# Fitting a minibinder to an SH3b domain-containing protein

The starting design is a 63-residue minibinder with two helices and a trailing loop, aimed at an SH3b domain-containing protein from Microbacterium.

Target: MVPSVPDATTVDPAYQLQANLVVTAYKICTGLNGYRTKLGALPESLTVSDDGRISGPGGTLSVVLPAYMRISYVPNAPDGTAYVTVADSESGMAMSCVKSGEQGWIANN

Starting binder: NIFAKLNMSEEERRELREIFREIEKAEKGSEEQRRLLFRLMKFLERIFEKNGLSIEEMPEYFQ

Here is the predicted structure of the unmutated complex.
């Protein structure tokens, strides 16, 4: 018997890091939409505490940033957009999303 | 393994593996990799919604 054949549900650890990054980015960008909906505007800035909590002046997002990730938030780029970049220092991967007007977050190409 | 609990068709499982593979092949930090990561995000959003879950309900043991 050969028990080493992985089933369809087994995920390579490298793919786990990809999933972690996109889930974290999604939670941040969705949380910013919730902040805007509740408070009427995107936050002017974001602060990350030592335990990974992400907060704006009007409240804390429900997502916790892993210690190996960093964020960059630009609420008012010159073209009138806001964008978030989430970077994973362990994998070297980064993901960005952009928001313009009332539309949802879209990929930053 | 979070993907063991999700109801996905064989087509969807194949698409997920292809997305993972393309991200791994892309140059780290490149615009192509960033676009592919966003594609993965949207794919997972669709799969979770189909399963009656939000992506915010994913276990934090990923981290």
């Amino acid at each position: 018997m050969v028990p080493s054949v992985p089933d369809a549900t087994t995920v390579d650890p490298a793919y786990q890091l990809q999933a972690n990054l996109v889930v974290t980015a999604y939670k941040i960008c969705t949380g910013l939409n919730g902040y805007r909906t509740k408070l009427g505007a995107l936050p002017e800035s974001l602060t990350v505490s030592d335990d990974g909590r992400i907060s704006g002046p009007g409240g804390t997002l429900s997502v916790v940033l892993p210690a190996y990730m960093r964020i960059s938030y630009v609420p008012n780029a010159p073209d009138g957009t806001a964008y978030v970049t989430v970077a994973d220092s362990e994998s070297g991967m980064a993901m960005s999303c952009v928001k313009s007007g009332e539309q949802g977050w879209i990929a930053n190409n | 393994n979070i993907f063991a609990k999700l109801n996905m068709s064989e087509e969807e499982r194949r698409e997920l593996r292809e997305i993972f593979r393309e991200i791994e092949k892309a140059e780290k930090g490149s615009e192509e990799q960033r676009r592919l990561l966003f594609r993965l995000m949207k794919f997972l959003e669709r799969i979770f919604e189909k399963n009656g879950l939000s992506i915010e309900e994913m276990p934090e043991y990923f981290q």

The binder's first helix rests F20, I23 and E24 against a target helix, around Y15 and Q18. Its second helix lays L37, F38, L40 and M41 across that same helix and a neighboring strand carrying M93 and M95. The binder's C-terminal loop follows the target helix from K27 back to Q16.

Nothing here is measured in a lab: the structures are computed, and each effect is judged from the predicted interface.

## The C-terminal loop and the helices before it

The first candidate, containing E56L and Y61N, is predicted to bind the target more tightly. In the binder's loop, E56 lay against target K27, while leucine also reaches Y26 and T30. Y61 had no stable partner, but asparagine hydrogen-bonds to target N20 and Y68 and touches P66. Either change could account for the gain, and both are carried forward.

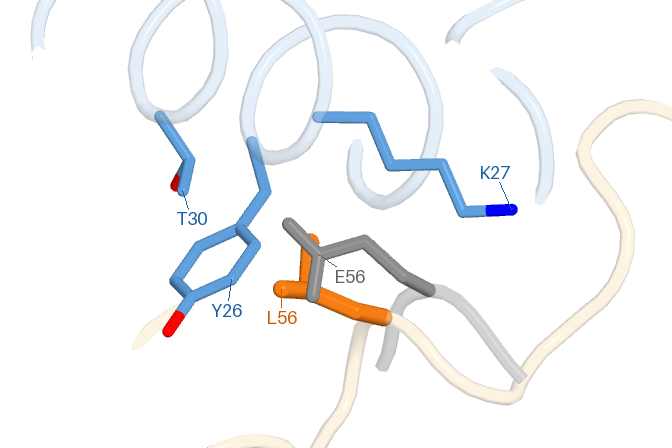
E56L beside target Y26, K27 and T30, with the old side chain in gray, the new one in orange and target residues in blue. Each close-up shows one of several predicted models, with close polar atoms joined by dashes; only those that persist from model to model count as bonds in the text.

The E24I and R35Y variant is predicted to bind less avidly than the best design so far. On the first helix, isoleucine escapes the like charge of target D12 and packs against A14 and Y15, but gives up glutamate's hydrogen bond to Y15. Position 35, on the second helix, only grazes target N109 either way. Neither mutation can be blamed individually.

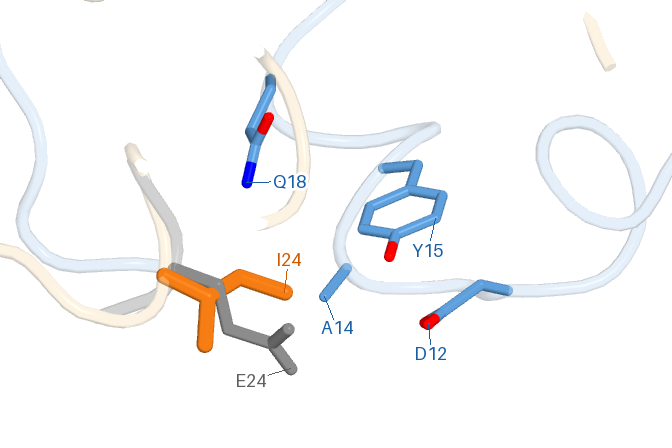
E24I with target D12, A14, Y15 and Q18.

Once I55M is introduced, the design becomes a tighter binder in the prediction. Both side chains sit on target V23 and Y26, and binder L37 now also reaches target M95. Flexible, unbranched methionine may settle more comfortably against the target helix. I55M joins the best design so far.

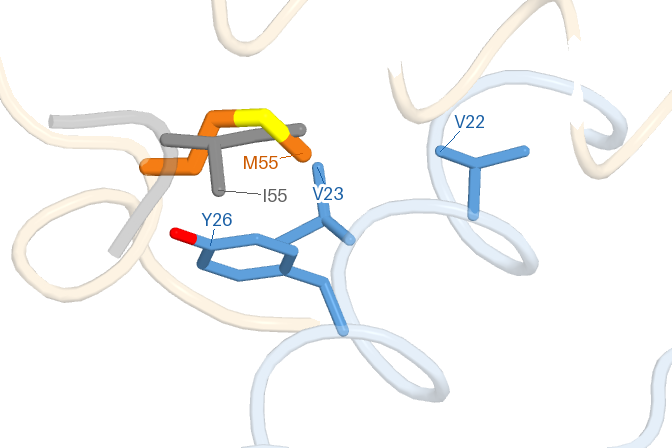
I55M with target V22, V23 and Y26.

With M41Q and E60S, the modelled interface binds about the same, so the pair is set aside. On the second helix, glutamine keeps methionine's contacts with target V22, Y26 and M95, loses A107 and hydrogen-bonds to the V22 backbone. In the loop, serine gives up E60's salt bridge to target K27 and its packing on V63, V64 and P66. A gain and a loss may be cancelling.

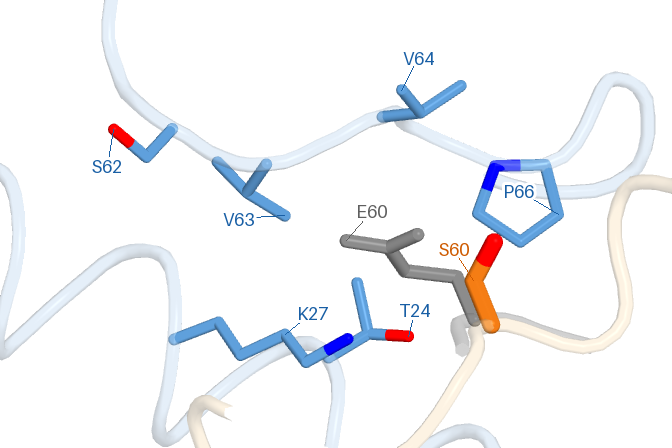
E60S with target T24, K27, S62, V63, V64 and P66.

Given M55P, the expectation is diminished binding. Proline still touches target Y26 but loses V23, and neighboring binder L56 slips off Y26. Its short, backbone-locking ring probably keeps the loop from lying as it did.

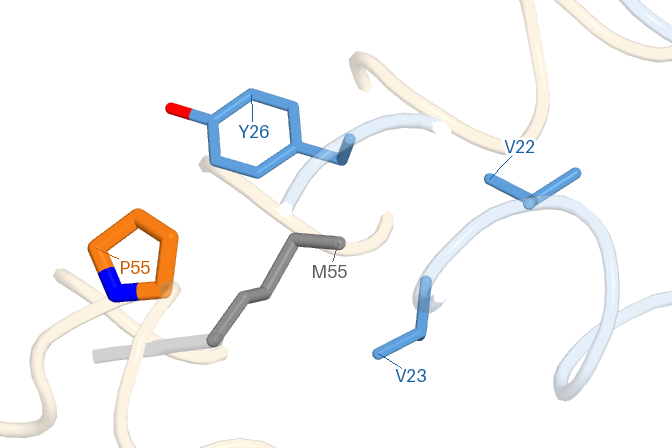
M55P with target V22, V23 and Y26.

The sequence containing N1S and E60S is predicted to bind about as tightly as before and is not kept. The binder's first residue only brushes target T9 in either form. S60 again lacks the salt bridge, though here it hydrogen-bonds with target T24 and the V64 backbone. That salt bridge appears dispensable.

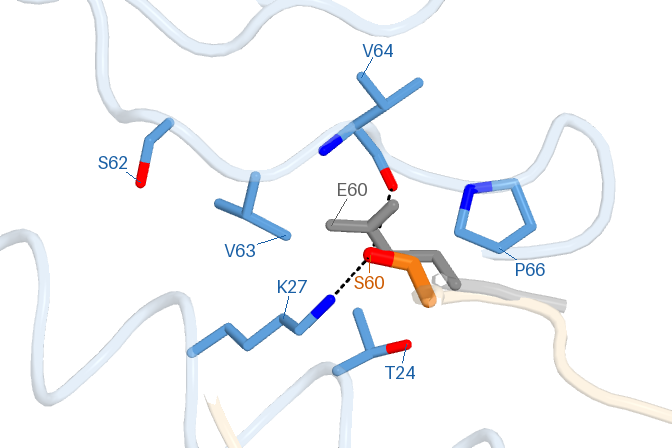
E60S with target K27 and nearby T24, S62, V63, V64 and P66.

The F62M variant is expected to bind about as well as the best design so far, which stands. Phenylalanine lay against target Q16, A19 and N20. Methionine keeps A19 and makes backbone hydrogen bonds to the other two, so an aromatic ring seems optional here.

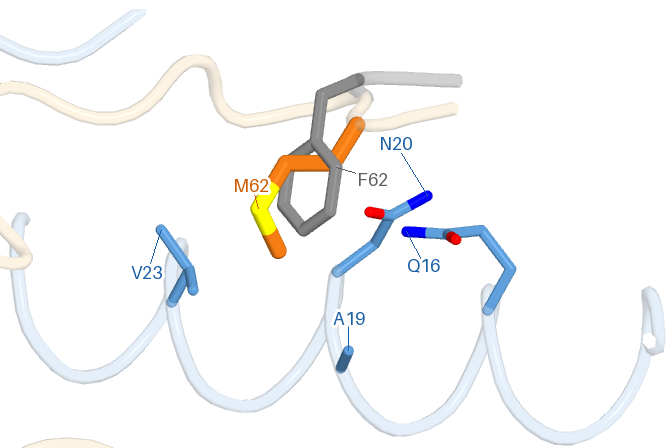
F62M with target Q16, A19, N20 and V23.

With R34Y and E60W in place, the design becomes a weaker binder by prediction. On the second helix, tyrosine keeps arginine's contact with target A94 and adds N109. Tryptophan loses E60's salt bridge and hydrogen bond and only skims the target helix, while binder N61 loses its bond to target Y68. Bulk at 60 may unsettle the loop, though R34Y could contribute.

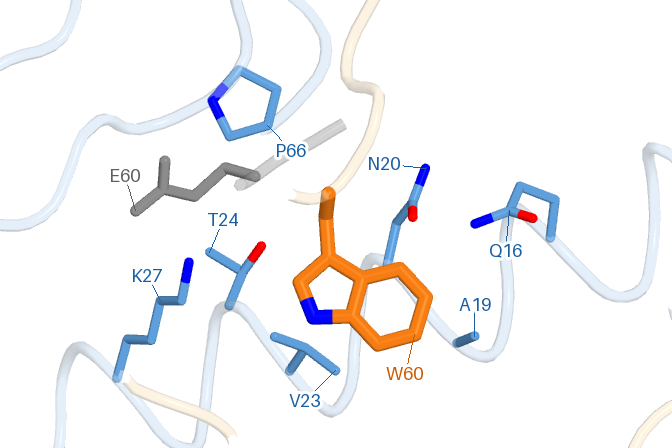
E60W with target Q16, A19, N20, V23, T24, K27 and P66.

For the E31V and R35E variant, the computed interface binds much the same, and neither mutation stays. Both sit on the second helix, near the target's last residue, N109. Position 31 hardly reaches it before or after, and E35 gains a contact there that arginine lacked, to little apparent benefit.

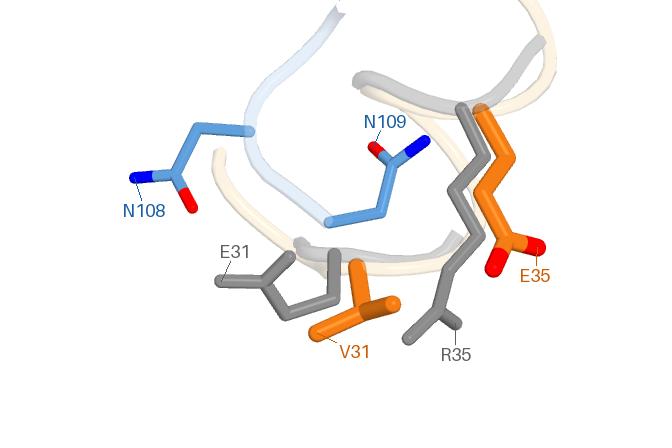
R35E and E31V with target N108 and N109.

Given M55V and N61Y, binding is expected to weaken. Valine still meets target V23 and Y26, but is short and branched, resembling the original isoleucine. Restoring tyrosine at 61 removes the contacts with target P66 and Y68, including the hydrogen bond. Both losses are plausible, and this candidate cannot separate them.

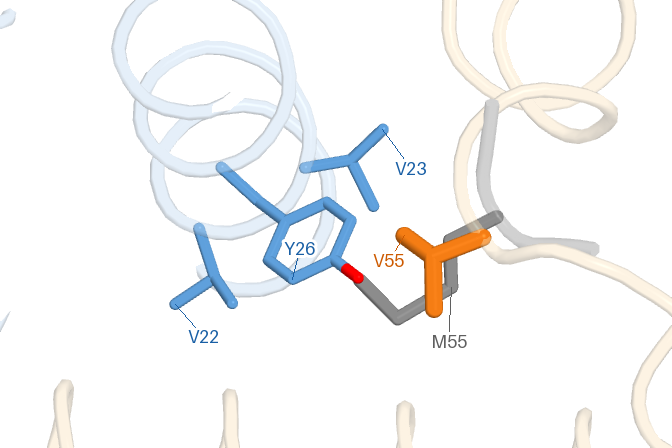
M55V with target V22, V23 and Y26.

## The target's strand and the binder's short loops

The sequence containing K28L is predicted to bind with about the same tightness, so the best design so far is unchanged. In the loop between the binder's helices, lysine only skirted target S91 and G92. Leucine packs against G92 and M93, a reasonable nonpolar match that makes no clear difference alone.

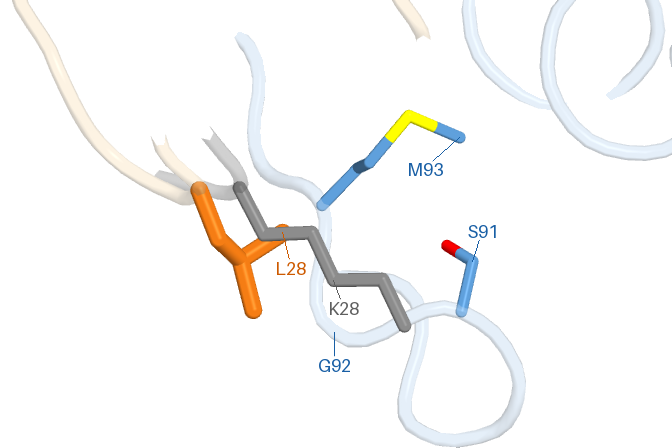
K28L with target S91, G92 and M93.

The F3I and R35V variant is expected to match the best design so far in binding, and is left behind. Near the binder's N-terminus, the smaller isoleucine mostly loses phenylalanine's contact with target A19, while V35 picks up target N109. Both contacts look peripheral.

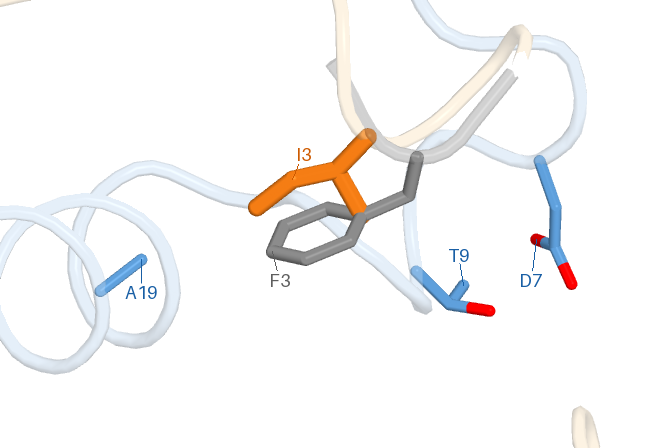
F3I with target D7, T9 and A19.

Once K28L and M41Q are introduced together, the predicted binding tightens. L28 again covers target G92 and M93. Q41 keeps methionine's packing on target V22, Y26 and M95 and adds a hydrogen bond to the V22 backbone, which may offset the cost of tucking a polar group into the interface. K28L alone made little difference, so the gain seems to need glutamine, though M41Q is never tried by itself. Both are carried forward.

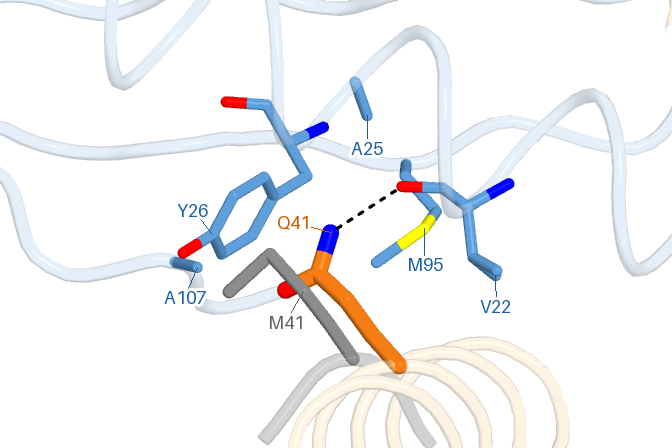
M41Q with target V22, A25, Y26, M95 and A107.

For the L37I variant, the interface is predicted to bind far worse. Leucine on the second helix sits among target L21, V22, M93 and M95, bridging helix and strand. With isoleucine, no reliable bound arrangement emerges. The two are equally large and similarly greasy, so shape is the likely issue: isoleucine branches closer to the backbone.

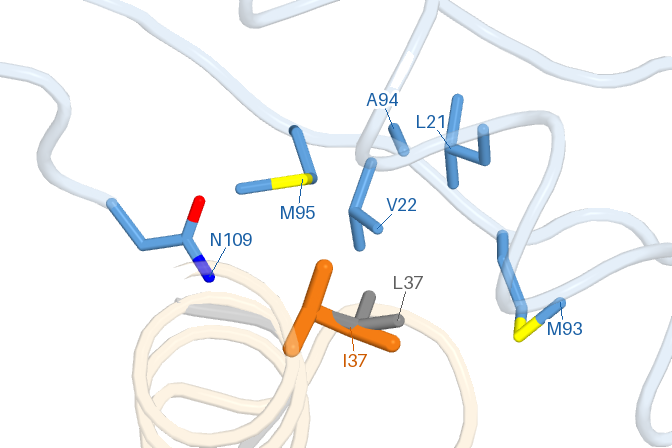
L37I laid onto the earlier design's pose, with target L21, V22, M93, A94, M95 and N109.

## Around the start of the target's helix

Given E24S, the expected binding is essentially unaltered, and glutamate stays. By now E24 simply rests on target Y15, and serine trades that for a hydrogen bond to target Q18. A small polar residue apparently serves as well.

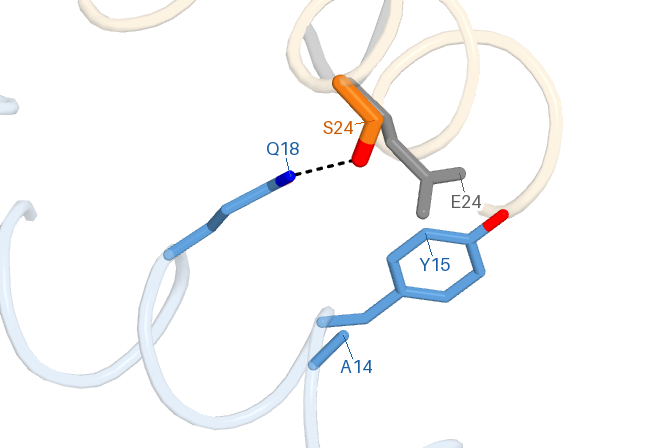
E24S with target A14, Y15 and Q18.

The sequence containing F20L is predicted to bind far more loosely. Phenylalanine on the first helix packs against target Y15 and Q18, with a backbone hydrogen bond to Q18. The leucine version cannot be placed on the target with confidence, suggesting that this spot needs the ring's broad, flat surface.

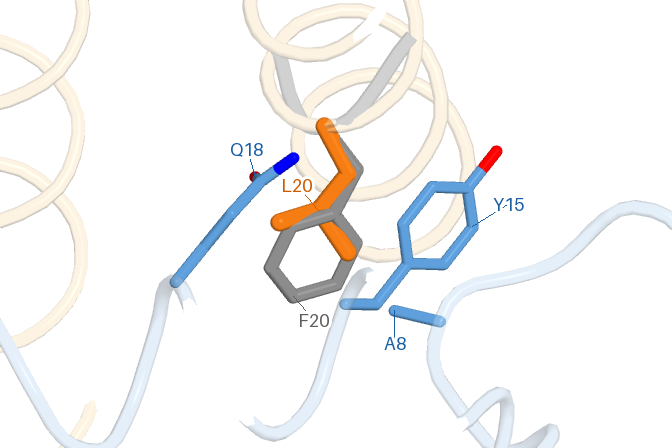
F20L laid onto the earlier design's pose, with target A8, Y15 and Q18.

The R21F and Q63E variant is expected to bind less avidly than the best design so far. Binder position 21, on the first helix, only grazes target Y15 before and after, as the binder's last residue does target Q16. The contacts do not explain the drop.

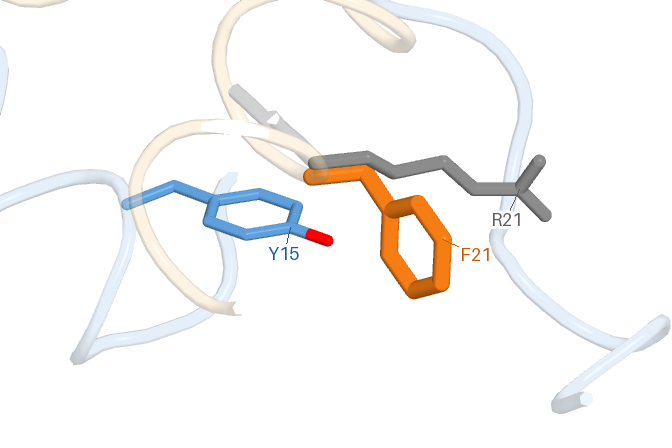
R21F with target Y15.

Once R34L and F62L are introduced, the design is expected to be a far weaker binder. R34 had a backbone hydrogen bond with target N109, while F62 covered target A19 and V23 and made a backbone hydrogen bond with Q16. No dependable complex emerges for comparison. Methionine was tolerated at 62, so losing the ring is an incomplete explanation, and either leucine could be responsible.

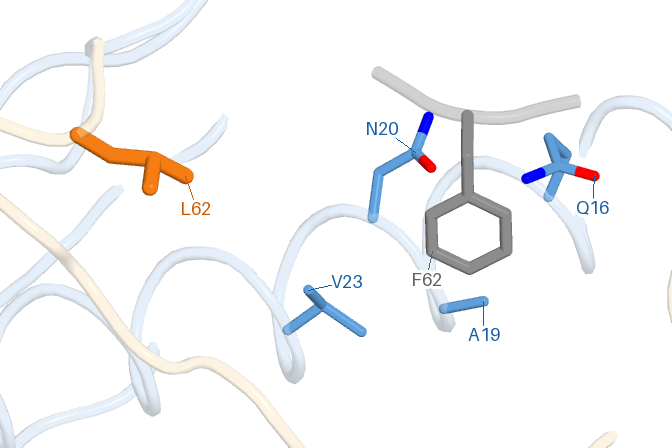
F62L laid onto the earlier design's pose, with target Q16, A19, N20 and V23.

For the L16W and F20V variant, the modelled interface binds far worse. Binder L16, on the first helix, had no consistent target partner, whereas F20 held target Y15 and Q18. Again the placement is too uncertain to show new contacts. Valine is even smaller than leucine, so the result fits F20L, although the bulky tryptophan may add trouble.

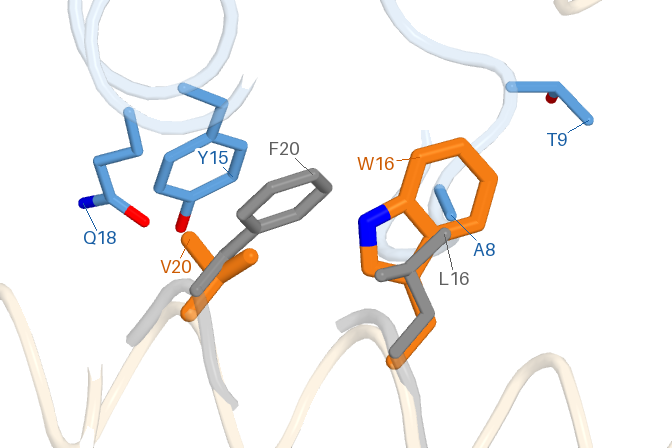
F20V and L16W laid onto the earlier design's pose, with target A8, T9, Y15 and Q18.

## The whole interface

The best design overall carries K28L, M41Q, I55M, E56L and Y61N. It is predicted to bind far better than the start, with a confidently modelled interface.

Final binder: NIFAKLNMSEEERRELREIFREIEKAELGSEEQRRLLFRLQKFLERIFEKNGLSMLEMPENFQ

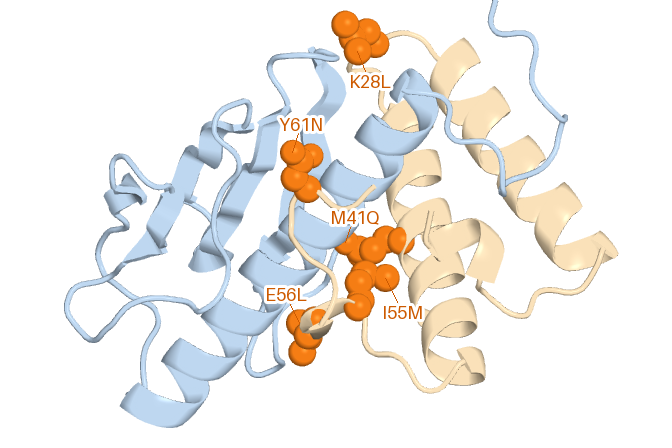
The final complex, with the target in pale blue, the binder in pale orange and side chains that differ from the start as orange spheres.

The predictions favor two anchors on the binder: phenylalanine at 20 against target Y15 and Q18, and leucine at 37 among target L21, V22, M93 and M95. They also favor glutamine at 41, bonding to the target's V22 backbone, in combination with leucine at 28 over target G92 and M93.

In the binder's C-terminal loop, they favor flexible methionine at 55 on target V23 and Y26, along with the pairing of leucine at 56 near target Y26 and T30 and asparagine at 61 bonding to target N20 and Y68. There appears to be room for serine at binder positions 24 and 60 and methionine at 62, while extra contacts with target N109 offer little.

They argue against smaller aliphatic residues at binder position 20, isoleucine at 37 and proline at 55. Tryptophan at 60 and leucine at 34 or 62 also deserve caution, though each is seen only alongside another mutation.